Editing an antibody Fv against a pentapeptide repeat protein

The target was a pentapeptide repeat protein from Nostocales: MTGQELLQLYAAGRKDFIRIQLEPGTNLSGANLNNANLCDANLAEVDFTGANLQGANLQNTDLSFSKLIKVNFRRVRRLG

The starting Fv, its heavy and light chains each numbered sequentially, was: VH: QVQLQQSGPELVRPGVSVKISCKGSGYTFEDYEMHWVKQSHAESLEWIGVIAPKRRKTNYNQKFKDKATMTVDISSSTAYLELARLTSEDSAIYYCARWGIIEQYMDYWGQGTLVTVSS VL: DIVMTQTPKFLLVSAGDKVTITCKASQSVKEDLTWYQQKPGQSPKLLIYYTSNRYAGVPDRFTGSGYGTDFTFTISTVQAEDLAVYFCQQIYSRPFTFGGGTKVEIK

Here is the predicted structure of the unmutated complex.
Amino acid sequence: MTGQELLQLYAAGRKDFIRIQLEPGTNLSGANLNNANLCDANLAEVDFTGANLQGANLQNTDLSFSKLIKVNFRRVRRLG
Amino acid sequence: QVQLQQSGPELVRPGVSVKISCKGSGYTFEDYEMHWVKQSHAESLEWIGVIAPKRRKTNYNQKFKDKATMTVDISSSTAYLELARLTSEDSAIYYCARWGIIEQYMDYWGQGTLVTVSS
Amino acid sequence: DIVMTQTPKFLLVSAGDKVTITCKASQSVKEDLTWYQQKPGQSPKLLIYYTSNRYAGVPDRFTGSGYGTDFTFTISTVQAEDLAVYFCQQIYSRPFTFGGGTKVEIK
Repeated sequence: MTGQELLQLYAAGRKDFIRIQLEPGTNLSGANLNNANLCDANLAEVDFTGANLQGANLQNTDLSFSKLIKVNFRRVRRLG
Repeated sequence: QVQLQQSGPELVRPGVSVKISCKGSGYTFEDYEMHWVKQSHAESLEWIGVIAPKRRKTNYNQKFKDKATMTVDISSSTAYLELARLTSEDSAIYYCARWGIIEQYMDYWGQGTLVTVSS
Repeated sequence: DIVMTQTPKFLLVSAGDKVTITCKASQSVKEDLTWYQQKPGQSPKLLIYYTSNRYAGVPDRFTGSGYGTDFTFTISTVQAEDLAVYFCQQIYSRPFTFGGGTKVEIK
């Protein structure tokens, strides 16, 4: 799944993105992904600078080497 | 309380390998990346690389790609740095430092492991 | 690689003096700059992250500023316990390179 596809589906009302994989270097800076279910997703090496992930499910999500500066992590679920 | 405990000093001969350990405690090990830093003298810090525990993903400073190998053991919350084919230029203090995936900076450092390569 | 040029290399100051240390990056690192303190015989300790944010427990006399390529670290009123080597590090692009360090000694 591309970052553009993710944002389009999210804007259309989809919140379920369990186990998605994004390409390294995907730019999601400033993206609004509040309450998105990203459980088990591979989001390594993604630019989330300034993104809104409030209320997102990040359980078992791979965020290795991602940029997460100024991200809104309020009420995020991330255990394991 | 977060702690990074490194293995003790190593005195080794040229041409052999050494493996340094860094045990993390007081936090969830796989939520943090581990960085390794070489200090050759008081005013020389060099970034060696980073390992992410979850999928054992690594990124090396090109200068060290043929010298250093980083591994982890999640079950023991321990990161390792192996240094191969040691020369006197490898004599240094080696630090582990954790990187918060959420925080996006290095906050805690190990006490350092002195490696001395004798001739 | 991004080269971090740190000046000065050495400062001899009296307690109560203001200390100013500069780091220049060879290309923009935005605000992605950290400052560390390394006291004699100790490992580095984080003082400031993202240019100007003091890490927990760091006294108010330590401040940072800058953006892009030019960064400044200041100790407003230096104390005897501040004897250390200070390093900047850019955390914008791997490899995360360090400045050459500034040794601060107190008379």

Every structure and outcome here reflects how a prediction model saw the interface, and none was measured in a laboratory.

1. The first candidate was heavy Val50Lys/light Asp32Leu. In the starting design, the initial reference, the valine rested against target Phe65 and the aspartate formed a salt bridge with target Lys67. The candidate scored far below the reference. No reliable binding arrangement emerged, so the cause was uncertain, though placing a charge against an aromatic ring may have been costly.

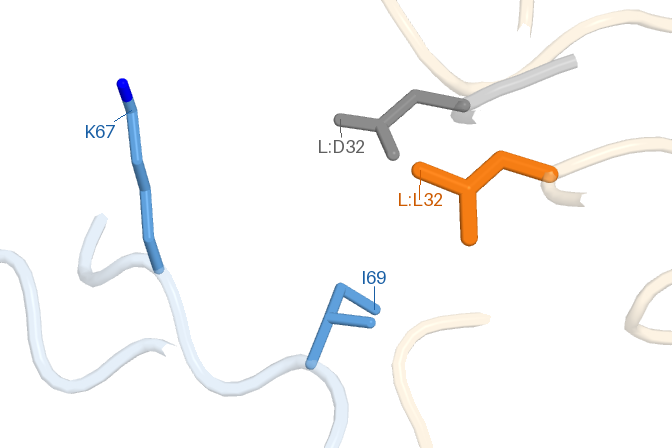
Light Asp32Leu is shown near target Lys67 and Ile69, with the old side chain gray, the new one orange and target residues blue. In every panel, a dashed line is a polar contact in that particular model; the text follows the consensus of the predictions, so the two can differ.

2. Heavy Asn59Met/Gln104Leu replaced an asparagine that touched target Phe65 and a glutamine that hydrogen-bonded to the backbone of target Ser66 and Leu68. The calculation strongly disfavored the pair and could not place the antibody with confidence. Leucine's side chain cannot form hydrogen bonds, a plausible cost, but the methionine may also have contributed.

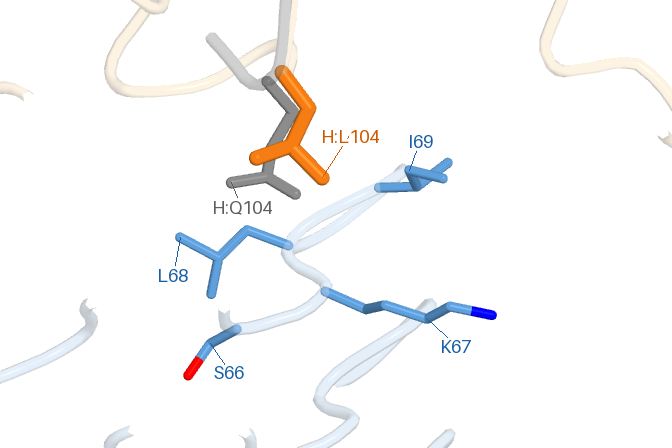
Heavy Gln104Leu is shown beside target Ser66, Lys67, Leu68 and Ile69.

3. Next came heavy Glu30Phe/Glu33Asp/Thr58Asn with light Tyr92His. Heavy Glu33 lay against target Phe65 and hydrogen-bonded to its backbone, heavy Thr58 grazed it, and heavy Glu30 had no lasting contact. Light Tyr92 made a backbone hydrogen bond to target Lys67. The candidate was predicted to bind more weakly. Both hydrogen bonds disappeared, and salt bridges gained elsewhere did not compensate. The shorter aspartate perhaps could not reach far enough.

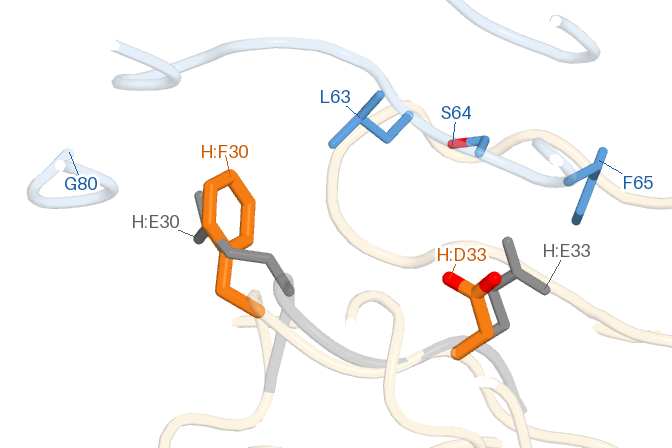
Heavy Glu30Phe/Glu33Asp is shown with target Leu63, Ser64, Phe65 and Gly80.

4. Heavy Arg55Lys/Gln104Phe changed an arginine that touched target Asn42 and paired with target Asp62, along with the backbone-binding glutamine. This scored below the reference. The lysine touched target Asp62 without a salt bridge, while the phenylalanine lay against target Lys67 and Ile69 without the glutamine's hydrogen bonds. Nonpolar contact seemed a poor substitute for these polar links, though either edit could have been responsible.

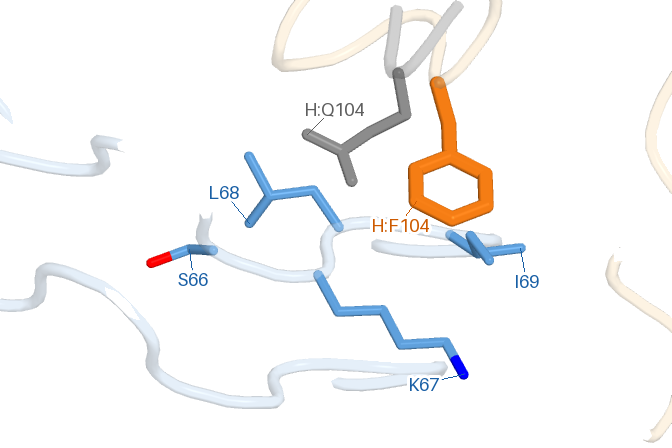
Heavy Gln104Phe is shown beside target Ser66, Lys67, Leu68 and Ile69.

5. In heavy Lys57Arg/Ile102Asp, the old lysine had paired with target Glu45 and touched Phe65, while the isoleucine had leaned on target Phe73 and Arg78. The candidate scored about level with the reference and was not kept. Heavy Arg57 bridged to target Asp62 and lay across Ala44, Ser64 and Phe65, but heavy Asp102 found no stable partner. A gain at one site may have offset a loss at the other.

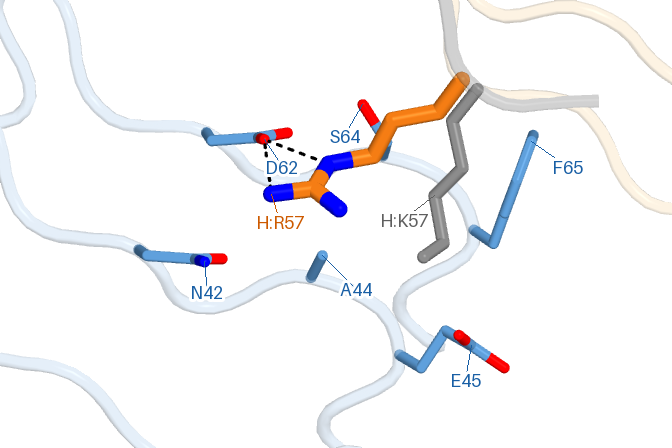
Heavy Lys57Arg is shown among target Ala44, Glu45, Asp62, Ser64 and Phe65.

6. Heavy Lys57Arg/light Lys30Arg again replaced the lysine beside target Glu45 and Phe65, now together with one that had no persistent contact. The calculation favored this candidate, and it became the reference. Heavy Arg57 paired with target Asp62 and touched Ala44 and Phe65, light Arg94 took up target Glu45, and heavy Arg55 bonded to the backbone of target Asn60. Light Arg30 only brushed target Asp47 and Thr49. Heavy Arg57, whose flat charged group suits both packing and ion pairing, seemed the likelier contributor, but it was never tested alone.

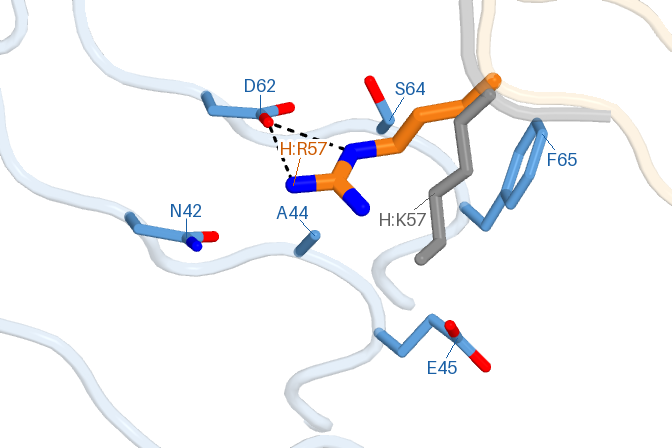
Heavy Lys57Arg is shown with target Asn42, Ala44, Glu45, Asp62 and Phe65.

7. Heavy Glu33Ile/light Tyr92Glu altered residues that touched and hydrogen-bonded to target Phe65 and Lys67, respectively. Together the edits were predicted to destabilize the complex. The isoleucine still touched target Phe65 but lost the hydrogen bond, whereas the new glutamate kept the backbone bond to target Lys67 but lost the packing. Each gave up an interaction without adding one, which may explain the decline.

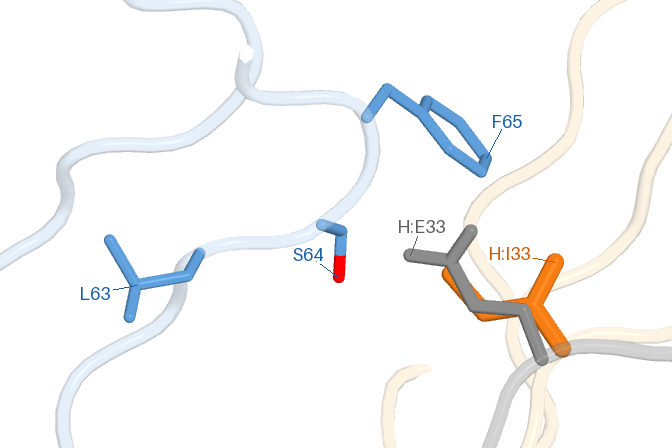
Heavy Glu33Ile is shown beside target Leu63, Ser64 and Phe65.

8. Heavy Arg55Lys/Arg57Phe replaced the arginines paired with target Asp62. The former also bonded to target Asn60, and the latter covered target Ala44 and Phe65. Predicted binding was much weaker, and the modelled arrangement was too uncertain to interpret. Losing both arginines probably left the target's aspartate poorly matched.

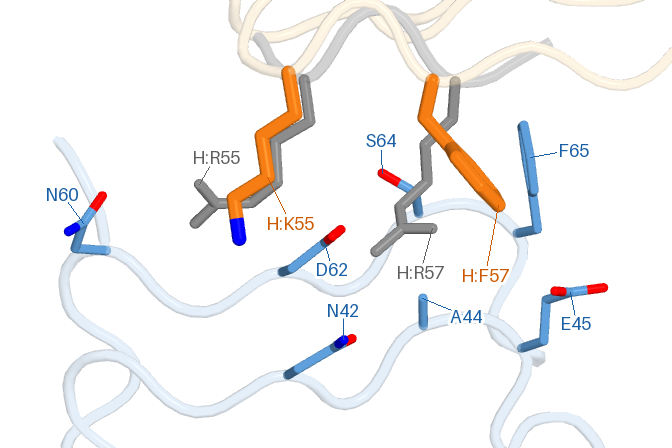
Heavy Arg55Lys/Arg57Phe is shown with target Asn42, Ala44, Asn60, Asp62 and Phe65.

9. Light Asp32Leu/Ile91Asp changed the salt-bridge partner of target Lys67 and an isoleucine that skimmed the same lysine. The calculation was essentially indifferent, and the reference stayed. Light Leu32 nestled against target Lys67 and Ile69, while light Asp91 made no lasting contact. Packing apparently could replace the salt bridge here, which suggested that heavy Val50Lys had been the larger problem in candidate 1.

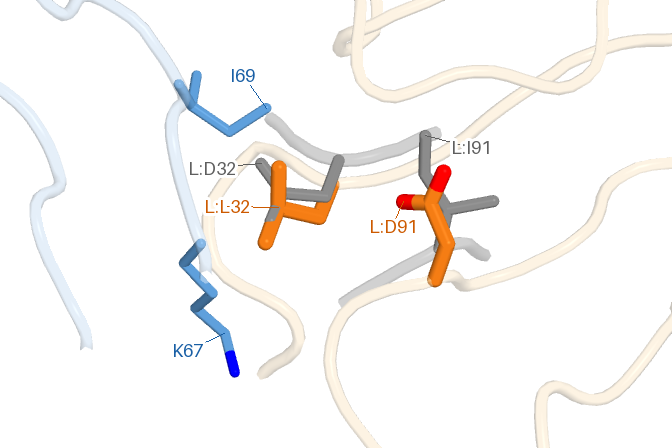
Light Asp32Leu/Ile91Asp is shown near target Lys67 and Ile69.

10. In heavy Ile102Tyr/light Asp32Glu, the isoleucine had touched target Phe73 and the aspartate had paired with target Lys67. The candidate was predicted to bind more tightly, so both edits entered the reference. The tyrosine kept the contact with target Phe73. The glutamate preserved the salt bridge and also reached target Ile69, which light Glu31 released. A broader aromatic surface, a longer acidic side chain or both may have helped.

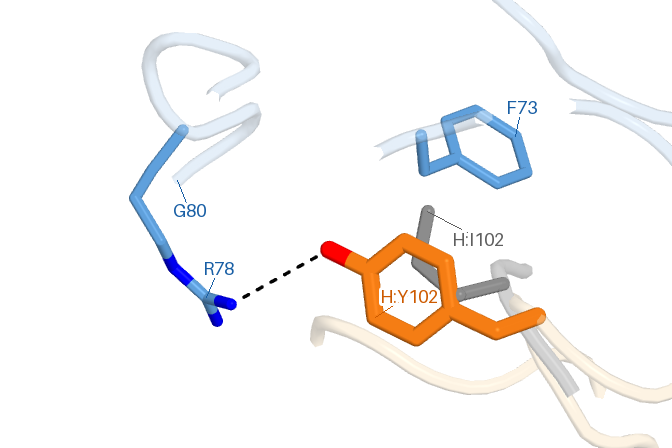
Heavy Ile102Tyr is shown with target Phe73, Arg78 and Gly80.

11. Heavy Ala52Leu/light Thr51Val changed an alanine lying against target Phe65 and a threonine with no regular target contact. It scored below the reference. The leucine met target Ser64 instead of Phe65, and the valine remained unengaged. The space beside the target's ring probably suited a small side chain, although an indirect effect of the light edit remained possible.

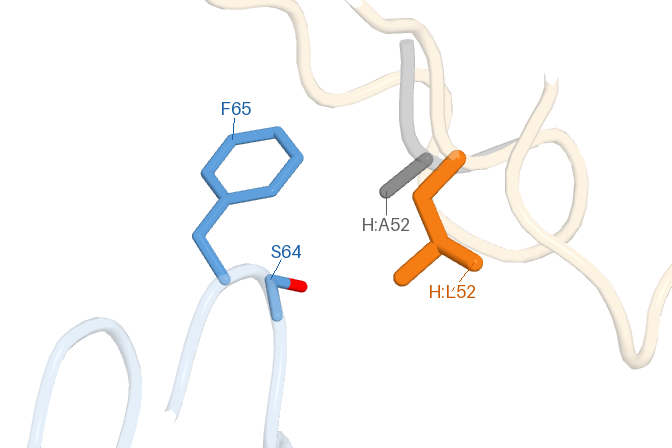
Heavy Ala52Leu is shown beside target Ser64 and Phe65.

12. Heavy Met34Thr/Arg57Lys/Tyr102Asp/Tyr105Val followed. Heavy Arg57 had bridged to target Asp62 while covering Ala44, Ser64 and Phe65, and heavy Tyr102 had touched target Phe73. The others had no consistent target contact. The calculation heavily disfavored this set. The lysine retained only target Asp62 and Phe65, the aspartate lost target Phe73, and heavy Gln104 lost its bond to target Ser66. Reduced packing likely mattered, and the edits at heavy 34 and 105 may have disturbed the loops.

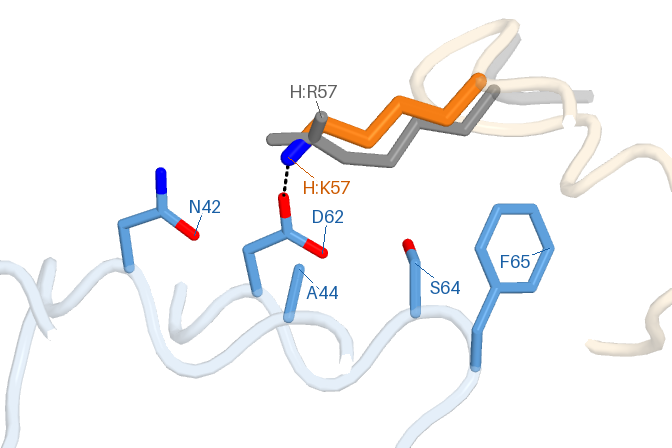
Heavy Arg57Lys is shown among target Ala44, Asp62, Ser64 and Phe65.

13. Heavy Arg57Phe/light Tyr92Leu replaced the same arginine at target Asp62 and the tyrosine whose backbone bonded to target Lys67. The pair was predicted to destabilize the complex greatly. The leucine kept its backbone bond, but the phenylalanine touched only target Phe65, and heavy Arg55 let go of target Asn60. New contacts from heavy Tyr102 did not compensate. As in candidate 8, losing the positive charge at heavy 57 was a likely cause.

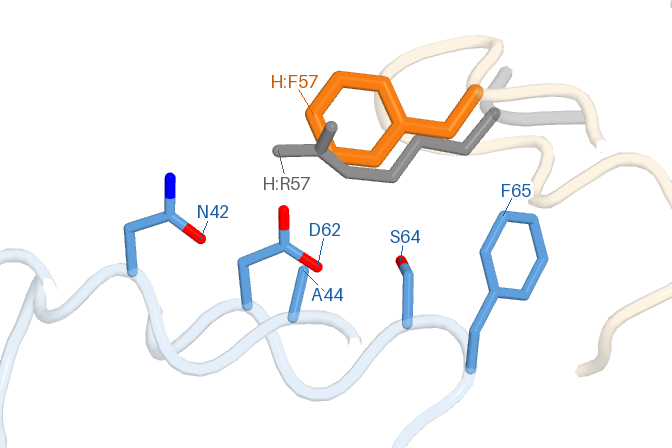
Heavy Arg57Phe is shown among target Ala44, Asp62, Ser64 and Phe65.

14. Heavy Arg57Lys/Tyr102Ile restored the starting residues where the arginine spanned target Ala44, Asp62, Ser64 and Phe65 and the tyrosine met target Phe73. The candidate was predicted to bind more weakly. The salt bridge and the contacts with both target rings survived, but packing against target Ala44 and Ser64 did not. Side-chain shape seemed to matter beyond charge, though the two reversions could not be separated.

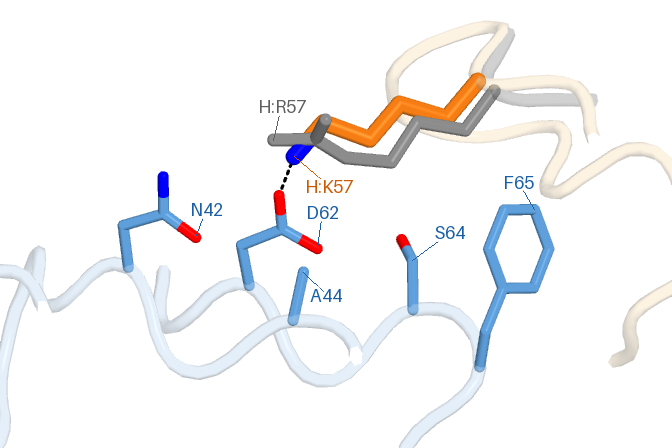
Heavy Arg57Lys is shown with target Asn42, Ala44, Asp62, Ser64 and Phe65.

15. Heavy Glu33Ser came with light Arg30His/Glu31Asp/Ile91Val. Heavy Glu33 had held target Phe65, light Arg30 sat near the like-charged target Lys67, light Glu31 paired with target Lys70, and light Ile91 grazed target Lys67 and Ile69. The result scored far below the reference. The serine scarcely reached target Phe65, the histidine had no stable partner, the aspartate kept the salt bridge, and the valine stayed marginal. Shortening heavy 33 plausibly hurt, as in candidate 3, but the contacts did not fully explain so large a drop.

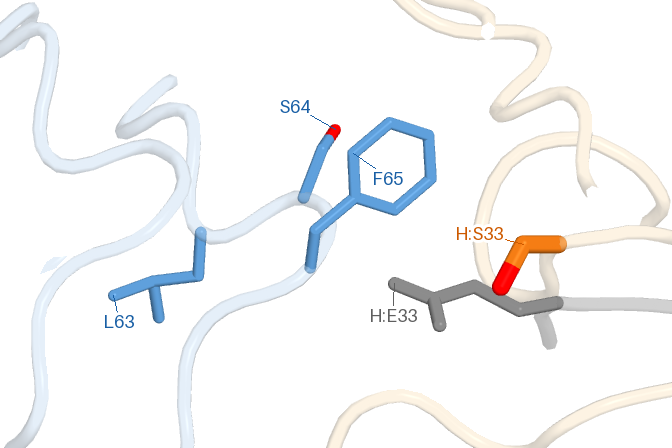
Heavy Glu33Ser is shown beside target Leu63, Ser64 and Phe65.

16. Heavy Glu33Tyr/Thr58Tyr/Ile101Glu came with light Pro95Thr. Heavy Glu33 had touched and hydrogen-bonded to target Phe65, heavy Thr58 had brushed it, and heavy Ile101 had skimmed target Leu68 and Leu79. The proline had no lasting contact. The edits were predicted to stabilize the complex and were all kept. Heavy Tyr33 lay against target Ser64 and Phe65, and heavy Glu101 formed a salt bridge with target Arg78, while the other two sites stayed peripheral. Broader packing and the new charge pair may have outweighed the lost hydrogen bond, but no edit was isolated.

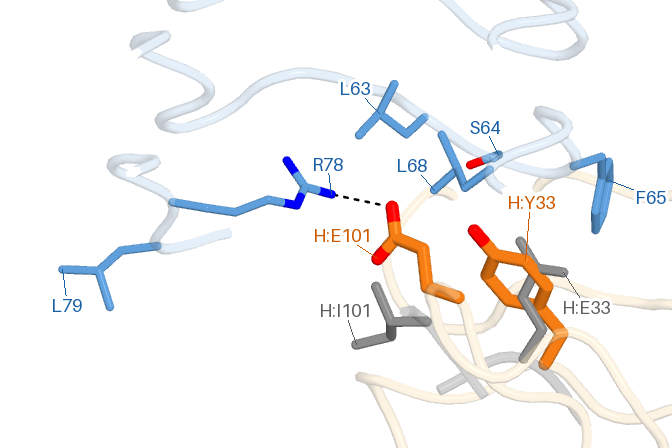
Heavy Glu33Tyr/Ile101Glu is shown with target Ser64, Phe65, Leu68, Arg78 and Leu79.

Candidate 16 was the best overall and scored far above the start, with a confidently predicted interface. It carried heavy Glu33Tyr/Lys57Arg/Thr58Tyr/Ile101Glu/Ile102Tyr and light Lys30Arg/Asp32Glu/Pro95Thr.

Its sequence was: VH: QVQLQQSGPELVRPGVSVKISCKGSGYTFEDYYMHWVKQSHAESLEWIGVIAPKRRRYNYNQKFKDKATMTVDISSSTAYLELARLTSEDSAIYYCARWGEYEQYMDYWGQGTLVTVSS VL: DIVMTQTPKFLLVSAGDKVTITCKASQSVREELTWYQQKPGQSPKLLIYYTSNRYAGVPDRFTGSGYGTDFTFTISTVQAEDLAVYFCQQIYSRTFTFGGGTKVEIK

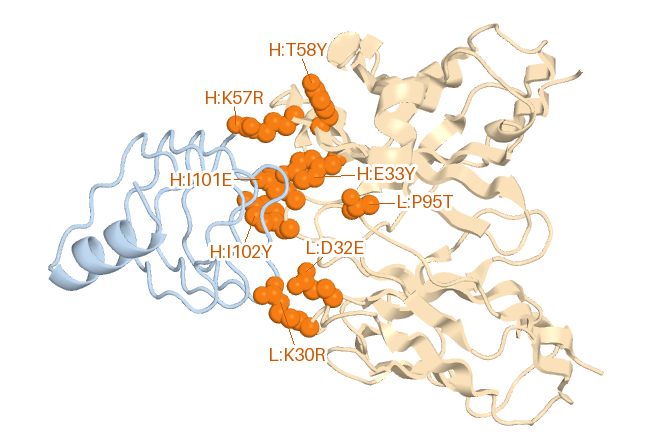
The final complex is shown with the target pale blue, the binder pale orange and side chains that differ from the start as orange spheres.

The predictions favored a binder that surrounded target Phe65 and matched the nearby charges. Around that ring, this meant tyrosine at heavy 33 alongside the compact, uncharged heavy Val50, Ala52 and Asn59. Arginines at heavy 55 and 57 suited the patch around target Asp62, and heavy Gln104 supplied an amide for the backbone of target Ser66 and Leu68. An acid at heavy 101 and an aromatic residue at heavy 102 complemented target Arg78 and Phe73. Acids at light 31 and 32 met target Lys70 and Lys67, although leucine appeared tolerable at light 32, and light Arg94 met target Glu45.

Because edits always came in groups, the warnings remained inferences. The calculation disfavored candidates with a short polar residue at heavy 33, lysine at heavy 50 or 55, added bulk at heavy 52, phenylalanine or a return to lysine at heavy 57, or a nonpolar side chain at heavy 104.